Side-chain replacements in a nanobody designed against a DUF3303 protein

The target was a DUF3303 domain-containing protein from the Terrabacteria group. Its site comprised a set of β-strands bearing aromatic and charged side chains, together with neighbouring helices and loops.

Target sequence: MYLVRRIYEVHPGQARKAATLVDKIGKAYEAAGSRSPSRVYFNSGTTPGTKNRVVMEWTDASLETPYREDRIRVDVSEWGAELSEISVGSEIEFWELMTEEKHLG

Starting nanobody: EVQLVESGGGVVQPGRSLRLSCAASGFTLSKYFMSWVRQAPGKGLEWIGDIFGPRGINYNPSLKSLVTISRDDSTNTLYLQMNSLRAEDTAIYYCAKEEWGNPLTFDLWGKGTLVTVSS

Here is the predicted structure of the unmutated complex.
Amino acid sequence: MYLVRRIYEVHPGQARKAATLVDKIGKAYEAAGSRSPSRVYFNSGTTPGTKNRVVMEWTDASLETPYREDRIRVDVSEWGAELSEISVGSEIEFWELMTEEKHLG
Amino acid sequence: EVQLVESGGGVVQPGRSLRLSCAASGFTLSKYFMSWVRQAPGKGLEWIGDIFGPRGINYNPSLKSLVTISRDDSTNTLYLQMNSLRAEDTAIYYCAKEEWGNPLTFDLWGKGTLVTVSS
């Protein structure tokens, strides 16, 4: 089980718009049954932390390779194009779930 | 026609540098996450890194000191600079376009370019 995070850096003033687009994209994949439920968070500079960021996160039961070829196609290209116009860059993170079987000692 | 064409591969001596190119047609590179991926003989695919937006470049941490990804928007071309090449860098090198909203899932691949590092 992995926590997956896609993190977007966006132009100043664009965090809420970007989060809107990212949430629509995540919900489309969830509705198609091709991804677990996602949550979208954003920081527009009104709270402590890294500004102008949007984070989408979900869980994935298996991640044997970062490259997946078996997929349900979902057309989110219009929202993706809008998001690309206001984005500076993006990162992806994979965090392994700790379980008792993985305990040291 | 939407396609990616890699070039610049060949036989190169250990310790040398090599720059690979990936020419895109039918779509604008800068609107997508674009990746370099390689496959050594008998091995699985290894992600090298990606580029998105004006300054979003990410690398596989194990390769970060050896490679540089860049993009020329005026020619719609992606580049991979590789330095201090070793025999273990022998592989087919692919450029790939990520499917929007589906991280590290590629819906368009080039045919690849072979790099052989041999003395």
């Amino acid at each position: 089980m992995y926590l997956v995070r896609r993190i977007y850096e966006v132009h100043p003033g664009q965090a809420r718009k970007a989060a809107t687009l990212v949430d629509k994209i995540g919900k489309a994949y969830e509705a198609a049954g091709s991804r677990s439920p996602s949550r979208v968070y954003f920081n527009s500079g009104t709270t402590p932390g890294t500004k102008n960021r949007v984070v989408m996160e979900w869980t994935d039961a298996s991640l044997e390779t970062p490259y997946r070829e078996d997929r349900i196609r979902v057309d989110v290209s219009e929202w993706g194009a809008e998001l690309s116009e206001i984005s500076v860059g993006s990162e992806i993170e994979f965090w392994e779930l700790m379980t008792e079987e993985k305990h040291l000692g | 026609e939407v396609q990616l064409v890699e070039s610049g591969g060949g036989v190169v001596q250990p310790g040398r540098s090599l720059r690979l190119s990936c020419a895109a047609s039918g779509f604008t590179l800068s609107k997508y996450f674009m990746s370099w991926v390689r496959q050594a003989p008998g091995k699985g695919l290894e992600w090298i890194g990606d580029i998105f937006g004006p300054r979003g470049i990410n690398y596989n941490p194990s390769l970060k000191s050896l490679v540089t990804i860049s993009r020329d928007d005026s020619t719609n071309t992606l580049y991979l600079q590789m330095n201090s090449l070793r025999a273990e860098d022998t592989a087919i090198y692919y450029c790939a376009k990520e499917e929007w909203g589906n991280p590290l899932t590629f819906d368009l691949w080039g045919k690849g370019t072979l790099v052989t590092v041999s003395s």

Residues were numbered sequentially along each chain, not by an antibody scheme. All structures and outcomes were computed, and none was measured. Each step was compared with the baseline, the best design up to that point.

Step 1 combined G53Y in CDR2 with E98M and P103Q in CDR3. Gly53 had grazed target Val88, Glu98 had formed a salt bridge with target Arg6, and Pro103 had rested against target Arg6, Trp58 and Ile92. Predicted affinity fell sharply, and no reliable pose emerged. Losing the charge pair or the proline's packing could have been responsible.

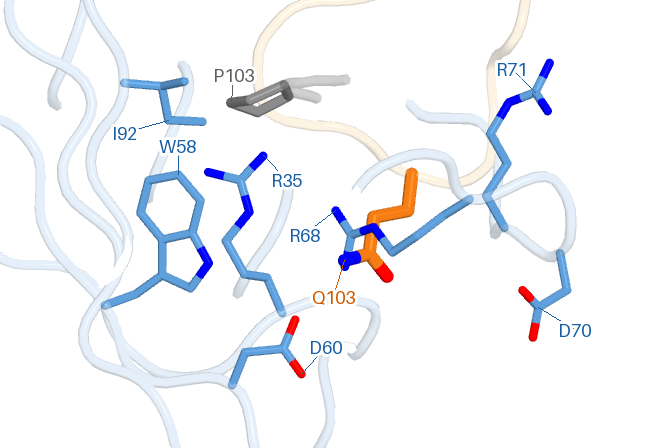
P103Q overlaid on the earlier pose, with the old side chain gray, the new one orange, and target Arg35, Trp58, Asp60, Arg68, Asp70, Arg71 and Ile92 blue. Each close-up shows one of several predicted models, with close polar atoms joined by dashes; a bond that most other predictions lack is treated as absent in the text.

Step 2 made F52Y in CDR2, where phenylalanine lay against target Ser84, Ser87, Gly89 and Ser90. The replacement was predicted to be harmless but was not retained. Tyrosine kept those contacts, reached target Tyr8 and hydrogen-bonded to target Ser87, a gain perhaps offset by desolvating its hydroxyl.

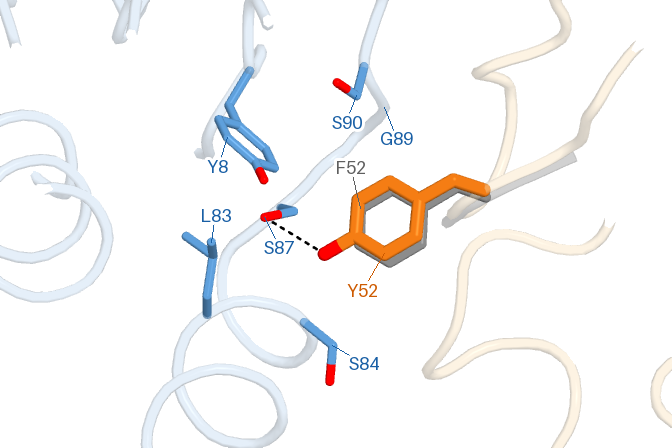
F52Y with target Tyr8, Ser84, Ser87, Gly89 and Ser90.

Step 3 introduced F106Y at a CDR3 position that only brushed target Arg71. Predicted affinity rose, and the variant became the baseline. Tyr106 made only marginal contact with target Pro66 and Tyr67, which did not explain the gain.

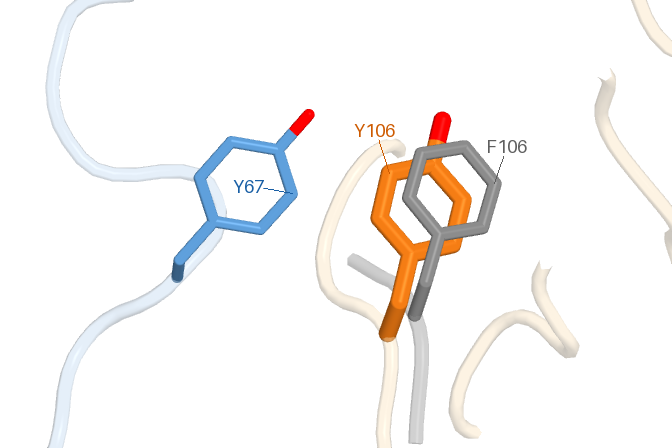
F106Y with target Tyr67.

Step 4 altered CDR3 with E99Q, W100M and N102Y. All three old residues had contacted target Tyr29, and Trp100 had also packed against target Tyr8, Ile25, Gly80 and Leu83. The modelled interface improved, and all three replacements were kept. In a shifted pose, Gln99 met target Tyr29 and Val76, while Met100 met target Gly80, Leu83 and Ser84. Tyr102 spanned target Gly26, Tyr29, Ser34, Arg35 and Met56, hydrogen-bonding to Ser34. Its ring plausibly filled space that asparagine could not, although this step did not isolate it.

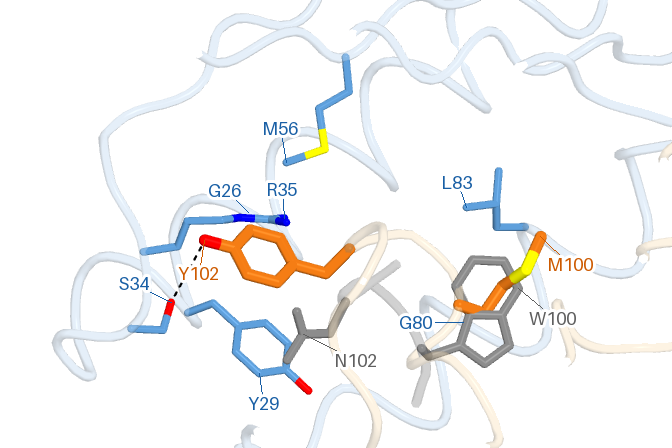
W100M and N102Y with target Gly26, Tyr29, Ser34, Arg35, Met56, Gly80 and Leu83.

Step 5 paired G56S in CDR2 with M100W. Gly56 had skimmed target Ser90, and Met100 had lain along target Gly80, Leu83 and Ser84. The pair underperformed in silico. Ser56 bonded to the target Ser90 backbone and Trp100 added target Tyr8 and Ser87, but binder Arg55 lost its salt bridge to target Glu9. Serine may have disturbed CDR2, though neither replacement was tested alone.

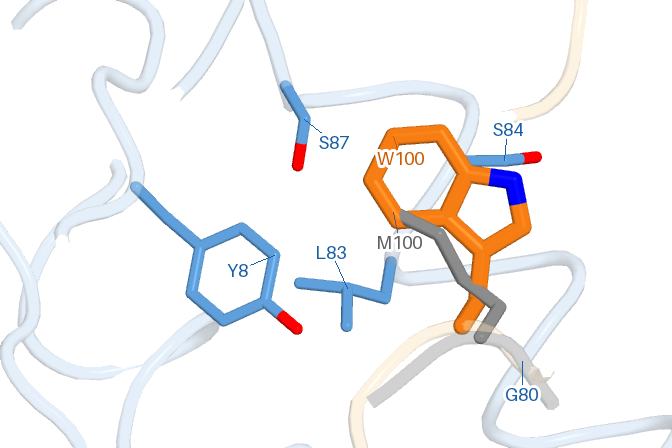
M100W with target Tyr8, Gly80, Leu83, Ser84 and Ser87.

In step 6, R55N replaced the CDR2 partner of target Glu9, and P103I replaced the proline now touching target Arg6, Arg35, Met56 and Trp58. Together they were predicted to be very harmful, and the binder could not be placed with confidence. A lost salt bridge or a reshaped CDR3 was a possible cause.

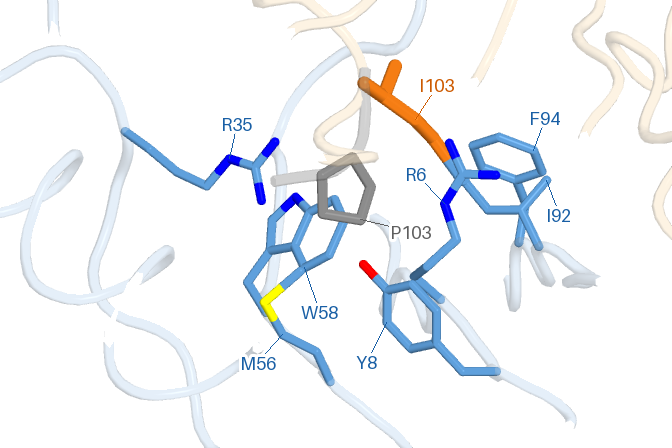
P103I with target Arg6, Arg35, Met56, Trp58 and Ile92.

Step 7 tested Y102Q and Y106N. Tyr102 had occupied the patch around target Tyr29 and Ser34, and Tyr106 had leaned on target Pro66. The modelled interface deteriorated severely. Gln102 touched only target Arg35 and Trp58, and Asn106 found no stable partner, suggesting that small amides could not replace the aromatic packing.

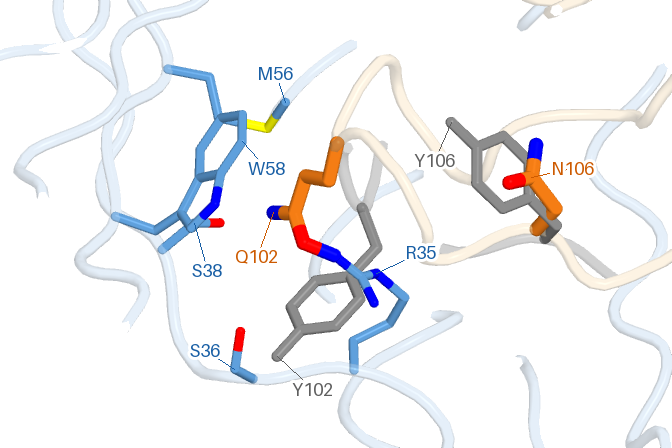
Y102Q and Y106N, with the old binder overlaid on the new pose, near target Arg35, Ser36, Ser38, Met56 and Trp58.

Step 8 combined F33I in CDR1 with M100W. Phe33 had contacted target Arg6, Tyr8 and Ser90, and Met100 the target helix around Leu83. The variant outperformed the baseline in silico and replaced it. Ile33 gave up target Tyr8, which now packed against binder Trp100 and hydrogen-bonded to the binder Gly101 backbone. Trp100 also bonded to target Ser84. Given step 5, the smaller residue at 33 may have made room for tryptophan, or the absence of G56S may have mattered.

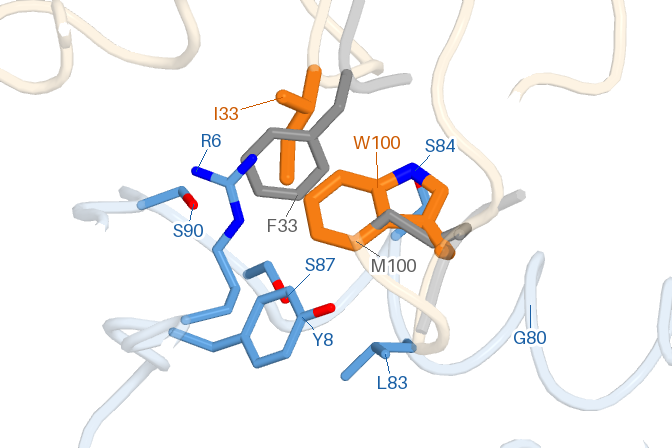
F33I and M100W with target Arg6, Tyr8, Leu83, Ser84 and Ser90.

Step 9 made F52L and T105E. Phe52 had covered target Ser87 through Ser90, whereas Thr105 in CDR3 had scarcely reached target Tyr29 and Arg35. Predicted affinity fell. Glu105 packed against target Tyr29, but Leu52 kept only target Gly89 and Ser90, perhaps because leucine covered the strand less well than a flat ring.

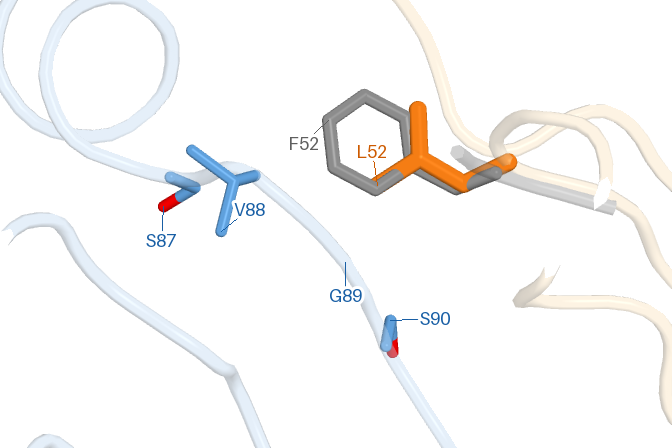
F52L with target Ser87, Val88, Gly89 and Ser90.

Step 10 applied Y102Q alone, replacing the ring that touched target Gly26, Tyr29, Ser34, Arg35 and Met56. This was predicted to be harmful. Glutamine retained only target Tyr29, which implied that the tyrosine's broad packing, its hydrogen bond, or both had been contributing.

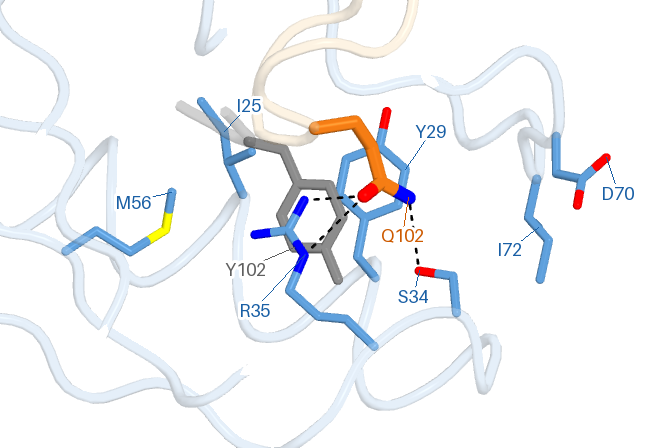
Y102Q with target Ile25, Tyr29, Ser34, Arg35 and Met56.

Step 11 joined P103A with L104I in CDR3. Pro103 had sat against target Arg6, Met56 and Trp58, and Leu104 against target Trp58, Ile92 and Phe94. Predicted affinity dropped steeply. Ala103 contacted target Trp58 and Ile92 but lacked the backbone bond to target Arg35, while Ile104 met target Tyr67 and Phe94. The loop had probably lost its fit to this largely hydrophobic surface.

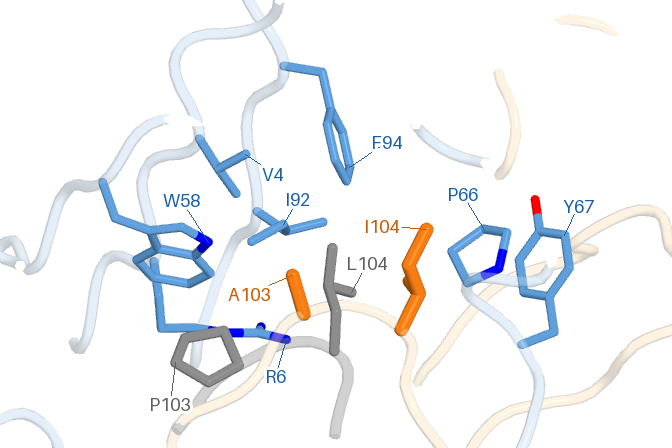
P103A and L104I with target Arg6, Trp58, Tyr67, Ile92 and Phe94.

Step 12 introduced P54N in CDR2 and Y106A. Pro54 had lightly touched target Val88, as Tyr106 had target Tyr67 and Glu69. Predicted affinity was essentially unchanged, and the baseline stood. The pose shifted and Asn54 formed a main-chain hydrogen bond with target Val88. Gains and losses elsewhere may have cancelled.

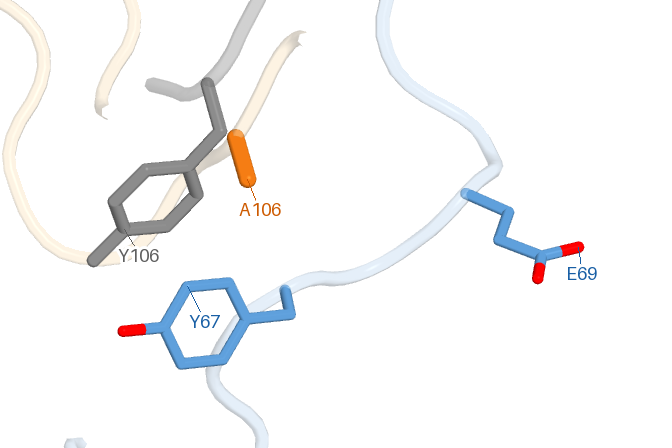
Y106A with target Tyr67 and Glu69.

Step 13 comprised I33E, Y102N and Y106F. Ile33 had contacted target Arg6 and Ser90, Tyr102 had filled the target Tyr29 patch, and Tyr106 had grazed target Tyr67 and Glu69. The variant underperformed badly in silico. Glu33 gained a salt bridge to target Arg6 and a hydrogen bond to target Ser90, but Asn102 kept only target Tyr29. Lost packing, or a third acid crowding that arginine alongside binder Asp50 and Glu98, may have outweighed the new bonds.

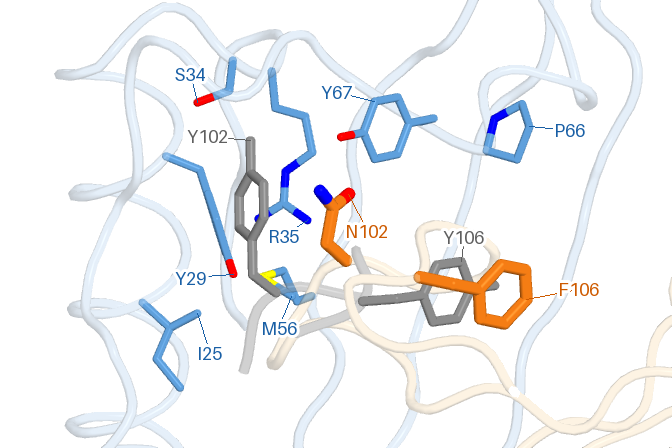
Y102N and Y106F with target Tyr29, Ser34, Arg35, Met56, Pro66 and Tyr67.

In step 14, F52H changed the ring lying over target Ser87 through Ser90. The modelled interface deteriorated greatly. Histidine bonded to the target Ser90 backbone but packed only against target Gly89. Since tyrosine had been tolerated, the position seemed to need a larger, less polar ring than imidazole.

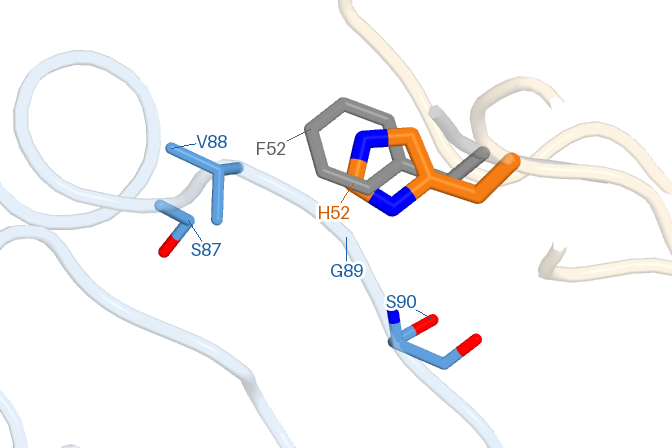
F52H with target Ser87, Val88, Gly89 and Ser90.

Step 15 made L104Y, where leucine nestled among target Trp58, Ile92 and Phe94. Predicted affinity fell. Tyrosine kept those neighbours and added target Thr65 and Pro66, but binder Leu45 lost that proline and binder Trp100 lost its bond to target Ser84. The extra bulk may have nudged the binder out of position.

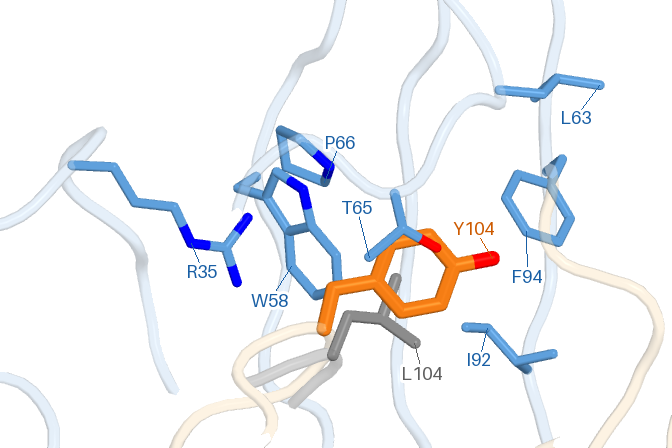
L104Y with target Trp58, Thr65, Pro66, Ile92 and Phe94.

Step 16 combined D50N, G101V and T105S. Asp50 in CDR2 had formed a salt bridge with target Arg6, the Gly101 backbone in CDR3 had bonded to target Tyr8, and Thr105 had brushed target Tyr29 and Arg35. The set was predicted to be very harmful and gave no dependable pose. Neutralizing the acid or crowding the glycine position could each have accounted for this.

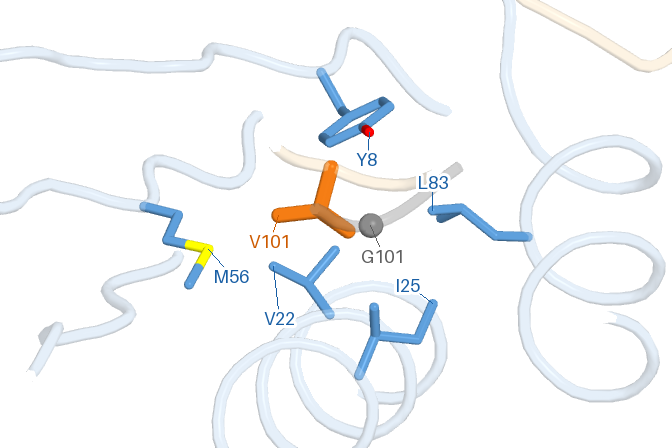
G101V with target Tyr8, Val22, Ile25, Met56 and Leu83.

Step 17 tested F52Y, Q99E and Y102N. Phe52 had covered target Ser87 through Ser90, Gln99 had touched target Tyr29 and Val76, and Tyr102 had reached from target Gly26 across to Met56. The combination underperformed in silico. Tyr52 lost target Val88, and Glu99 and Asn102 each held only target Tyr29. In light of steps 2 and 10, removing Tyr102 was the likeliest cause.

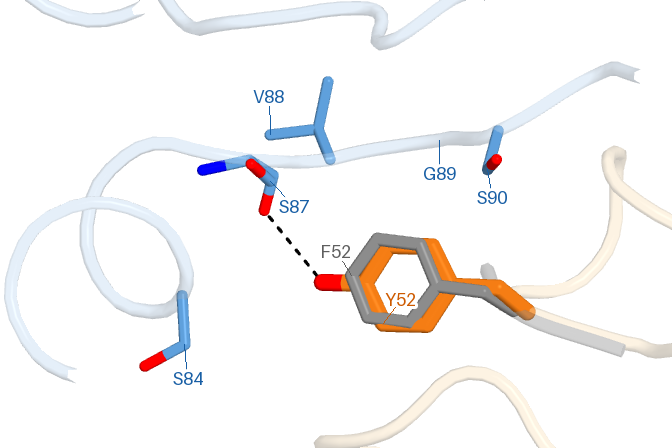
F52Y with target Ser84, Ser87, Val88, Gly89 and Ser90.

Step 18 brought together F52L, G101L and Y106F. Phe52 had lain along the target strand around Gly89, Gly101 had bonded to target Tyr8, and Tyr106 had skirted target Tyr67 and Glu69. Predicted affinity fell sharply, with no trustworthy pose to inspect. As in step 16, there may have been no room for a side chain at 101, although that was not isolated.

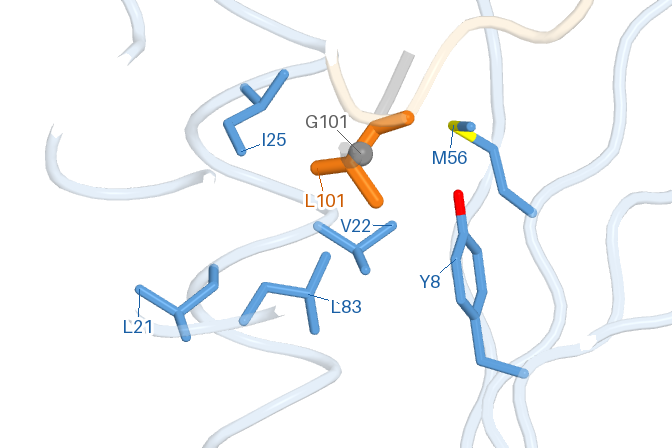
G101L with target Tyr8, Leu21, Val22, Ile25, Met56 and Leu83.

The best design was that of step 8, which far outperformed the starting nanobody in silico and had a confidently modelled interface. It carried F33I, E99Q, N102Y and F106Y, with Trp100 restored.

Final sequence: EVQLVESGGGVVQPGRSLRLSCAASGFTLSKYIMSWVRQAPGKGLEWIGDIFGPRGINYNPSLKSLVTISRDDSTNTLYLQMNSLRAEDTAIYYCAKEQWGYPLTYDLWGKGTLVTVSS

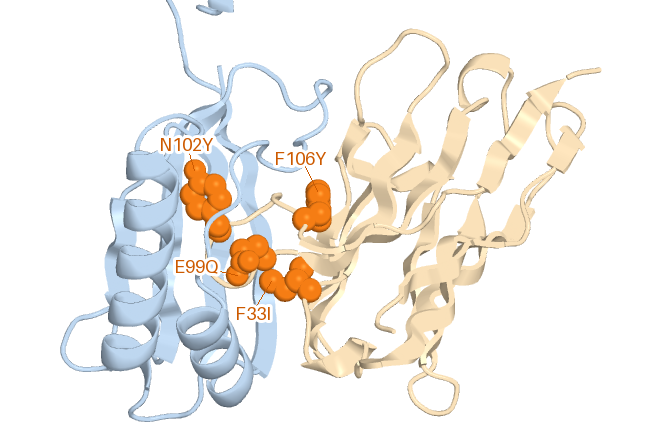
The final complex, with the target pale blue, the binder pale orange and side chains differing from the start as orange spheres.

The predictions favored an interface carried by CDR3: Trp100 between target Tyr8 and the Leu83 helix, glycine at 101, tyrosine at 102 against target Tyr29 and Ser34, and compact, nonpolar Pro103 and Leu104 around target Trp58. Isoleucine at 33 and glutamine at 99 accompanied these, and tyrosine was preferred to phenylalanine at 106 for no evident reason. Binder position 52 called for phenylalanine or tyrosine over the target Gly89 strand. Binder Asp50 and Glu98 paired with target Arg6, and binder Arg55 with target Glu9. Single replacements argued against histidine at 52, glutamine at 102 and tyrosine at 104, showing that an added hydrogen bond or extra contacts need not raise predicted affinity. Combined replacements argued, less directly, against removing the salt bridges or replacing binder Gly101 or Pro103.